A methionine on a surface loop is the landmark of this site on a polyketide cyclase from an unclassified Rhizobacter. Our starting nanobody surrounds it with framework and CDR residues, while the rest of CDR3 reaches toward nearby strands and helices.

Target: MLQDVRIVTTSIAVPWQVVYEFARQPSLLPQWASGLAAGIVEEDGRWFGDSPMGRVQIEMAPDNPYGVLDHDVTLPDGTVFSNPMRAVANGDGCELSFTVFRADGVDSAQFEKDCAHVAGDLQALKRLMESRAHR

Starting nanobody: QVQLQESGGGLVQAGGSLRLSCAASGRTSSIVAMGWFRQAPGKEREFVAAIARRNGYTNYADSVKGRFTISRDNAKNTVYLQMNSLKPEDTAVYYCAAERPGPLGHWIFYWGQGTQVTVSS

In silico complex, binder last:
Amino acid sequence: MLQDVRIVTTSIAVPWQVVYEFARQPSLLPQWASGLAAGIVEEDGRWFGDSPMGRVQIEMAPDNPYGVLDHDVTLPDGTVFSNPMRAVANGDGCELSFTVFRADGVDSAQFEKDCAHVAGDLQALKRLMESRAHR
Amino acid sequence: QVQLQESGGGLVQAGGSLRLSCAASGRTSSIVAMGWFRQAPGKEREFVAAIARRNGYTNYADSVKGRFTISRDNAKNTVYLQMNSLKPEDTAVYYCAAERPGPLGHWIFYWGQGTQVTVSS
Repeated sequence: MLQDVRIVTTSIAVPWQVVYEFARQPSLLPQWASGLAAGIVEEDGRWFGDSPMGRVQIEMAPDNPYGVLDHDVTLPDGTVFSNPMRAVANGDGCELSFTVFRADGVDSAQFEKDCAHVAGDLQALKRLMESRAHR
Repeated sequence: QVQLQESGGGLVQAGGSLRLSCAASGRTSSIVAMGWFRQAPGKEREFVAAIARRNGYTNYADSVKGRFTISRDNAKNTVYLQMNSLKPEDTAVYYCAAERPGPLGHWIFYWGQGTQVTVSS
């Protein structure tokens, strides 16, 4: 059965390769992904963050030439939570997209909050990238 | 759309025990963990213990390890907190919480109304 879905996008006035290289680094997630602002640590080549109820593992897609920024979050119970994210060229800049699925048990109001959280984080990444380019 | 109902709080002497219960109802299929937080007067709400819904993995705050035990009854959508060797420092309102994941670390919590635990010396 198909889930409801929203693709959240933003346009960034920075070459997509620059955005891709920044956004794929787990150590930099706390700078723009506000839900991870408490920090991320590396242990033996693996990256971990904290949920309020336990530690999670974060795994980025391998380096690639296509702008794939997918990442998986593994919960303490082993459940894997996938976040499809892409950076593509938009003229001289970047179009960034994030696919938000409405999981079973998530009502419409909560789904809109999820989408709003993603939109805010993508705007934070946009501001960060564009401010660095003006320097 | 998830309701959490706590019970079992009260007054107990230091060294004593209490058992808290929390029953979840409503649309619970997105819930991945349930647990307990507490808030003492003038302090921020702090994590106490959690249990994962699927495999029963548990996590405890350092301050309660060895004294508190979280458990679950999945058939009743209920979690329990057995609190032993209680100290006056454990005095707080205890809130049941249920967690669902959200994108980019934006975890969503459902909260109960809270139940008072008072530990007298």

All structures and binding effects here are computed, not measured. Numbering runs sequentially along each chain, with no antibody scheme. Every swap is in the binder, and each mutant is built on and compared with the baseline, the best design so far.

## E99->M

With E99->M in CDR3, predicted binding is favored over the starting design. The glutamate hydrogen-bonds to target S51 and touches M53; methionine instead rests against target P52. This largely nonpolar loop may prefer an uncharged neighbor. The mutant becomes the baseline.

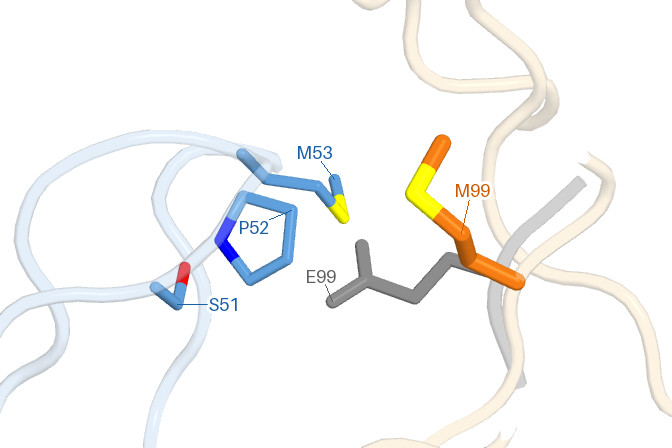
E99->M beside target S51, P52 and M53, with the old side chain gray, the new one orange and target residues blue. These views use one predicted model apiece and draw its polar contacts as dashes; the text goes by what most predictions agree on, which may be fewer bonds.

## P101->F

P101->F in CDR3 is expected to raise affinity. Proline reaches only target F81, while phenylalanine also meets V73 and L75, probably covering this hydrophobic patch more fully. The swap carries forward.

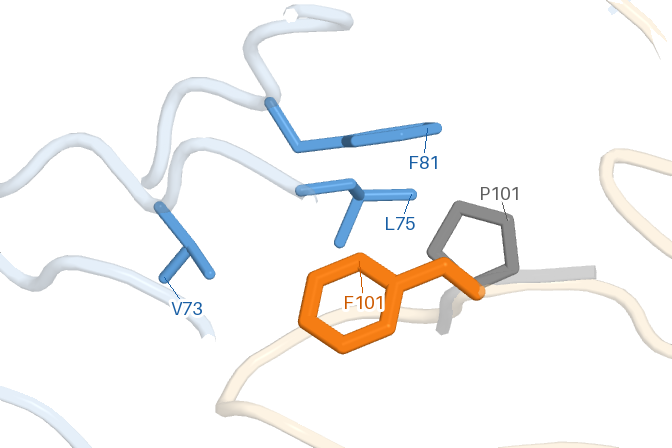
P101->F with target V73, L75 and F81.

## R54->H

Make R54->H in CDR2, and predicted binding goes down. Arginine hydrogen-bonds to the backbone of target D77 and lies against D77 and G78. Histidine, apparently too short, only grazes that loop.

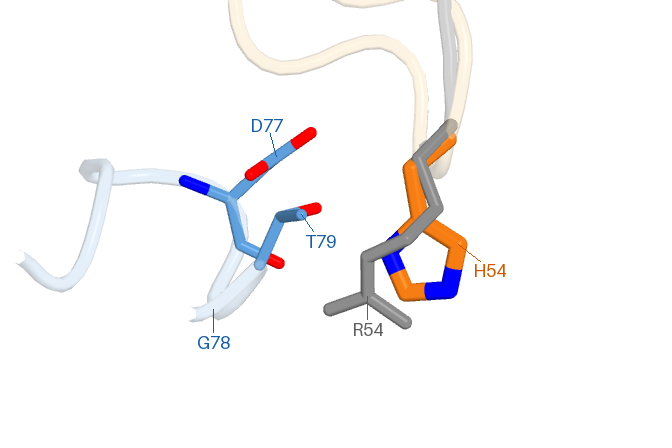
R54->H with target D77, G78 and T79.

## W107->F

Against the baseline, W107->F in CDR3 loses on predicted binding. Tryptophan spans target S51, P52, M53 and L75. The smaller ring keeps only S51 and P52, suggesting that bridging these hydrophobic surfaces takes the full indole.

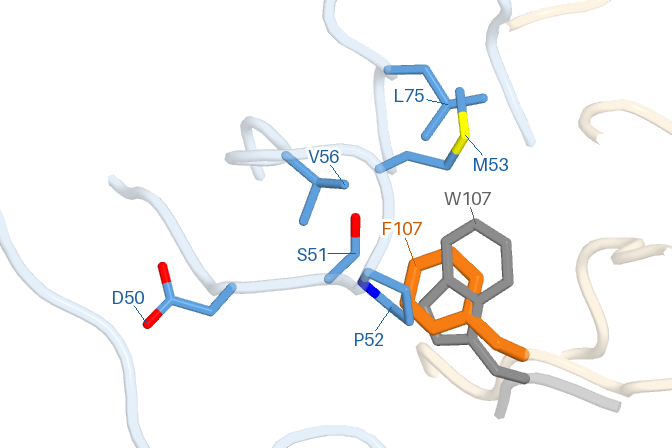
W107->F with target S51, P52, M53 and L75.

## Y57->W

Once Y57->W is in CDR2, predicted affinity is far lower. Tyrosine sits against target P76, whereas tryptophan leaves it for M53 and G54. The bulkier ring may not fit beside the proline.

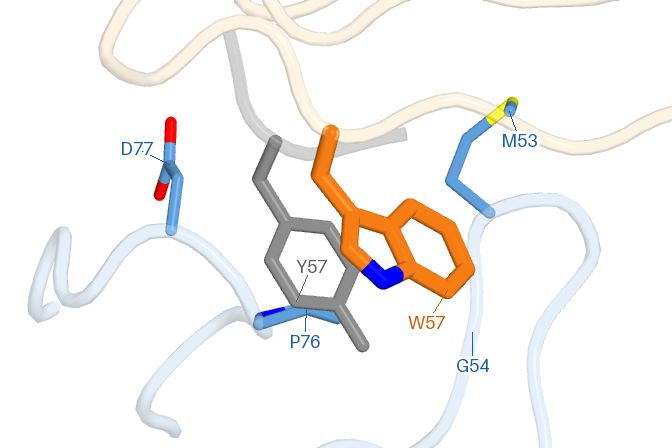
Y57->W with target M53, G54, P76 and D77.

## N55->H

With N55->H in CDR2, association is disfavored in the prediction. Histidine still touches target D77 but lacks asparagine's hydrogen bond to its backbone. Binder R54 loses its hold on D77 too, so the two positions may work together.

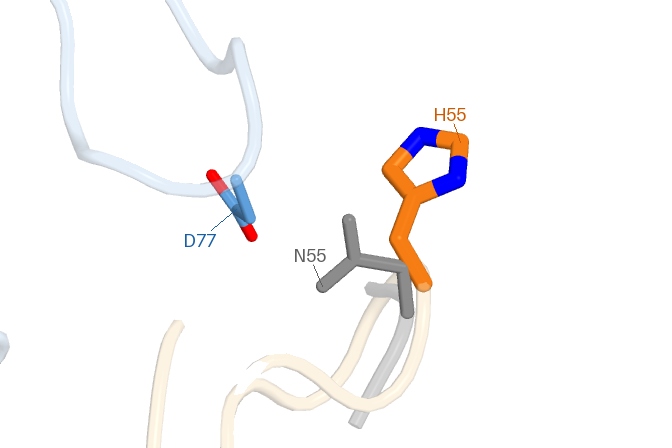
N55->H with target D77.

## R54->F

R54->F is expected to lower affinity. Phenylalanine cannot donate arginine's hydrogen bond to the target D77 backbone, and hardly reaches D77 or T79. As with histidine, a ring seems a poor substitute for a long, flexible donor.

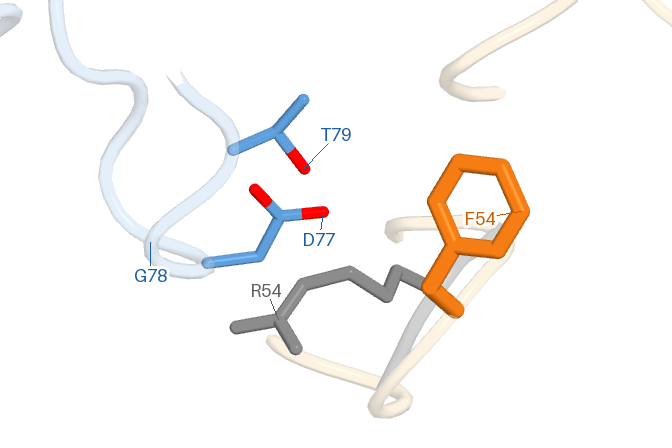
R54->F with target D77, G78 and T79.

## R100->Q

Put R100->Q into CDR3, and predicted binding stays about the same. Glutamine gives up arginine's salt bridge to target D114 and most of its contact with V106 and Q110. New contacts elsewhere, including binder I108 with target Q110, may compensate. The baseline keeps arginine.

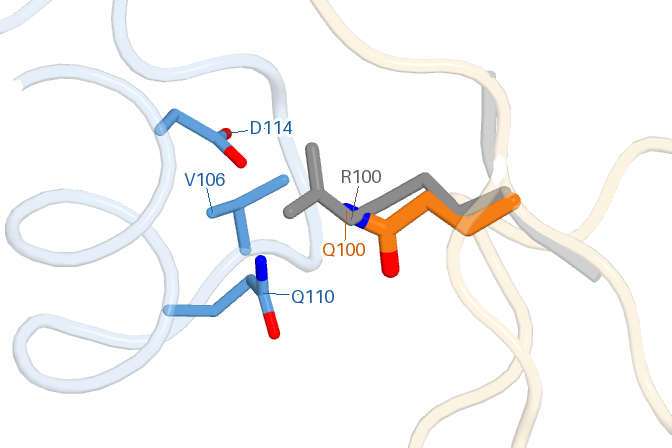
R100->Q with target V106, Q110 and D114.

## H106->G

The mutant with H106->G in CDR3 is predicted to bind less well than the baseline. Histidine leans on target H117, which glycine only skims. The missing ring and a floppier backbone could both outweigh the contacts gained elsewhere.

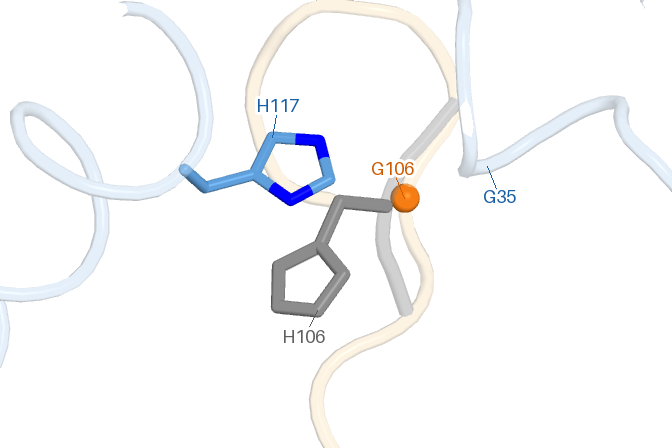
H106->G with target G35 and H117.

## A52->S + G105->E

Once A52->S + G105->E is in the sequence, predicted affinity is higher. In CDR2, serine keeps alanine's contact with target D77 and adds a hydrogen bond. In CDR3, glycine scarcely meets the target, while glutamate extends along target G35, L36, H71 and V73 and hydrogen-bonds to H71. Either swap could be responsible, and both join the baseline.

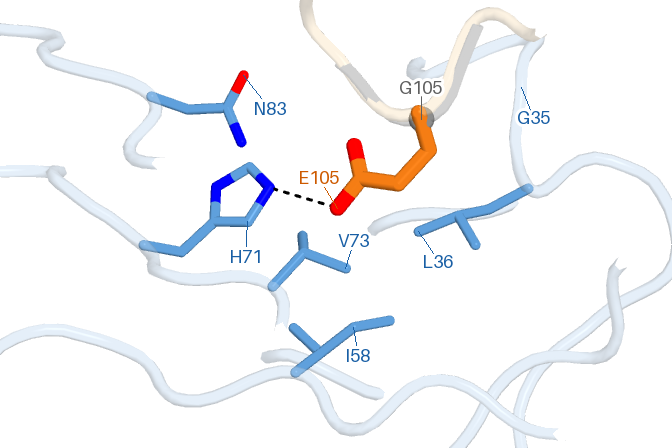
G105->E with target G35, L36, H71 and V73.

## S29->T + N59->W

For the binder carrying S29->T + N59->W, modelled association is strongly disfavored. In CDR1, threonine keeps serine's hydrogen bonds to the backbone of target D104 and G105 but loses the one to the D104 side chain. In CDR2, tryptophan bonds to the target backbone at M53, where asparagine uses P52. Added bulk at either position could be the problem.

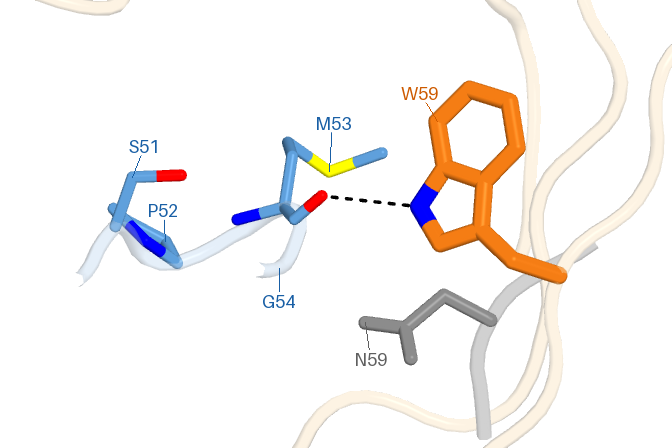
N59->W with target P52, M53 and G54.

## R54->H + N59->Y

R54->H + N59->Y is expected to lower affinity sharply. Histidine lacks arginine's hydrogen bonds to the backbone of target D77 and G78, and tyrosine shifts asparagine's bond from target P52 to M53. Binder N55 and Y57 also loosen their grip. R54->H already fares worse alone, and a large ring at 59 may add to the cost.

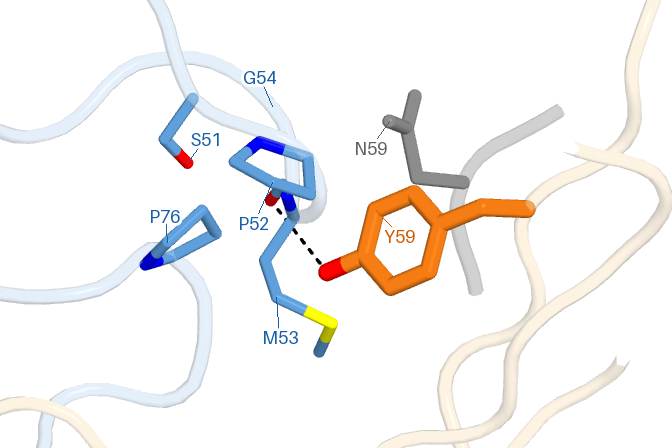
N59->Y with target P52, M53 and P76.

## N59->S + F101->L

Make N59->S + F101->L, and computed binding drops. Serine loses asparagine's bond to the target P52 backbone and most contact with M53. Leucine keeps target V73 and F81 but misses L75. Both smaller side chains seem to fall short, though their effects cannot be separated.

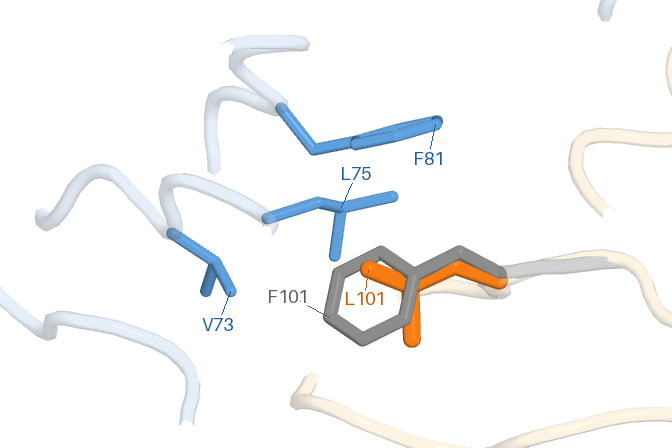
F101->L with target V73, L75 and F81.

## Y57->M

Against the baseline, Y57->M roughly ties on predicted binding. Methionine lies against target P76 and D77 just as tyrosine does. Given tryptophan's result, staying on the proline appears to matter more than being aromatic. Tyrosine stays.

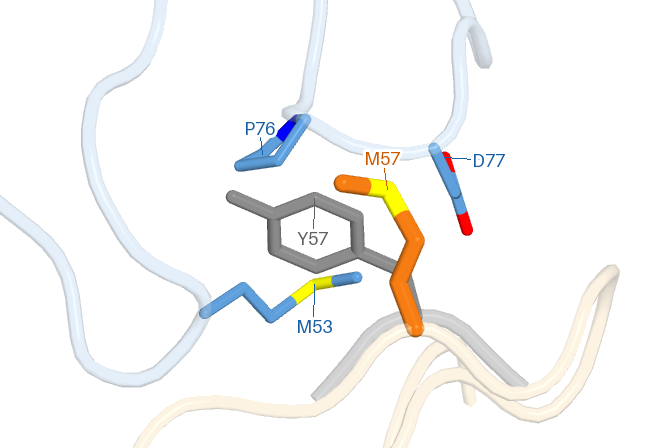
Y57->M with target M53, P76 and D77.

## R27->N

With R27->N in CDR1, predicted affinity is essentially unchanged. Both side chains touch target G105, a contact that seems to need no positive charge. The swap is not kept.

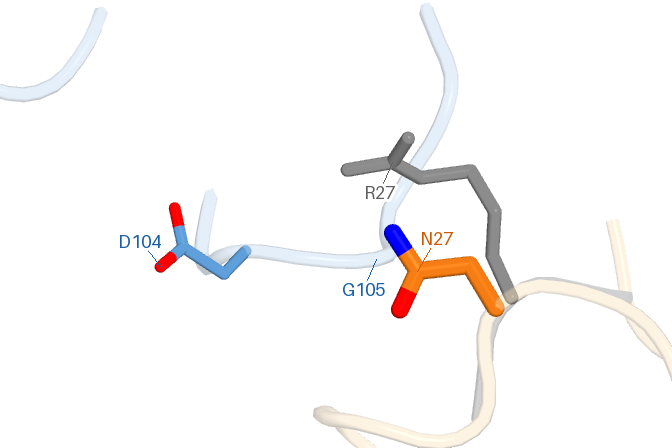
R27->N with target D104 and G105.

## I108->L

For the binder carrying I108->L in CDR3, computed association is on par with the baseline. Isoleucine only brushes target Q110 and D114, and leucine finds K113. This polar helix surface may offer little to either, and isoleucine remains.

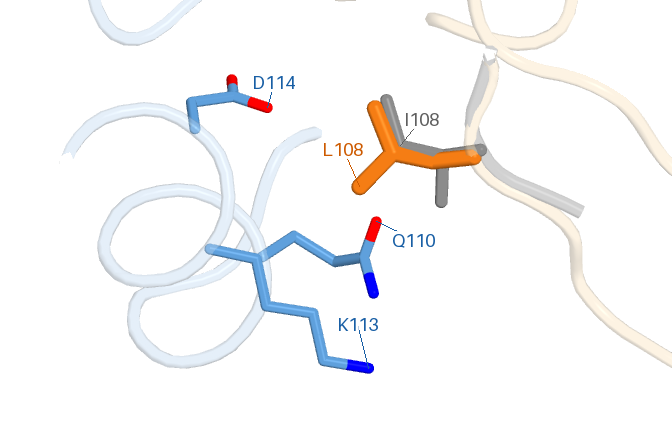
I108->L with target Q110, K113 and D114.

## Y57->N + I108->E

Y57->N + I108->E is expected to weaken binding. Asparagine trades tyrosine's broad contact with target P76 and D77 for a hydrogen bond to the P76 backbone. Glutamate meets target Q110 more closely than isoleucine does, but brings negative charge near D114. Lost nonpolar contact or repulsion could each explain the result.

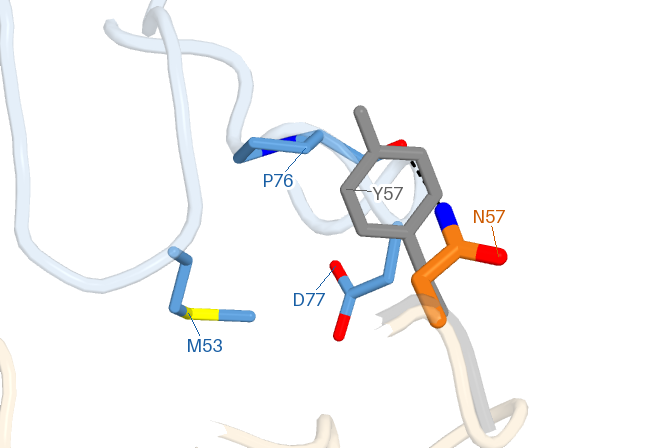
Y57->N with target M53, P76 and D77.

## L104->P

Put L104->P into CDR3, and predicted binding falls. Proline keeps the backbone hydrogen bond to target N83 and the contacts with F98 and V118, but loses leucine's reach to W32 and D121. Binder E105 also slips off target G35 and H71 and nears the like-charged D121, so the rigid ring may reshape the loop.

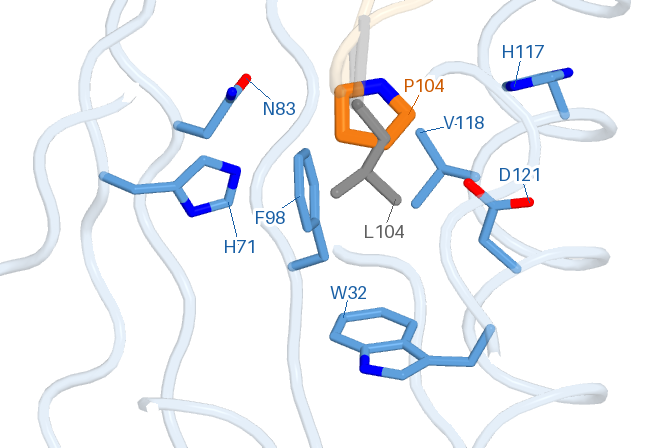
L104->P with target W32, N83, F98, V118 and D121.

## What this target wants

The best design carries A52->S + E99->M + P101->F + G105->E. It is predicted to bind far better than the start, with a confidently modelled interface.

Final nanobody: QVQLQESGGGLVQAGGSLRLSCAASGRTSSIVAMGWFRQAPGKEREFVAAISRRNGYTNYADSVKGRFTISRDNAKNTVYLQMNSLKPEDTAVYYCAAMRFGPLEHWIFYWGQGTQVTVSS

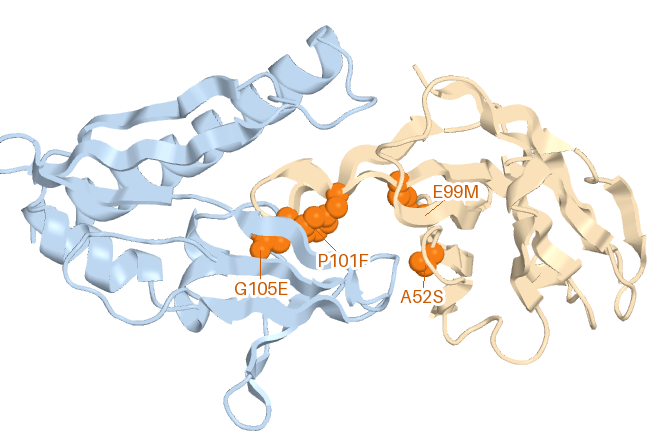
The final complex, with the target pale blue, the binder pale orange and side chains that differ from the start as orange spheres.

The predictions favor a well-filled hydrophobic interface in CDR3: methionine at 99 against target P52, phenylalanine at 101 over V73, L75 and F81, leucine at 104 reaching W32, and tryptophan at 107 bridging M53 and L75. Histidine at 106 is favored over glycine beside target H117.

In CDR2, they favor hydrogen-bond donors aimed at the target backbone: R54 and N55 at the D77 loop, and N59 at P52, though 59 is only ever changed alongside another position. Position 57 suits tyrosine or methionine against target P76. Binder S52 and E105, bonding to target D77 and H71, are favored as a pair. Positions 27, 100 and 108 each tolerate a conservative or polar replacement.

The predictions argue against rings at 54 and 55, tryptophan at 57 and probably large aromatics at 59, and against trimming the CDR3 side chains at 104, 106 and 107.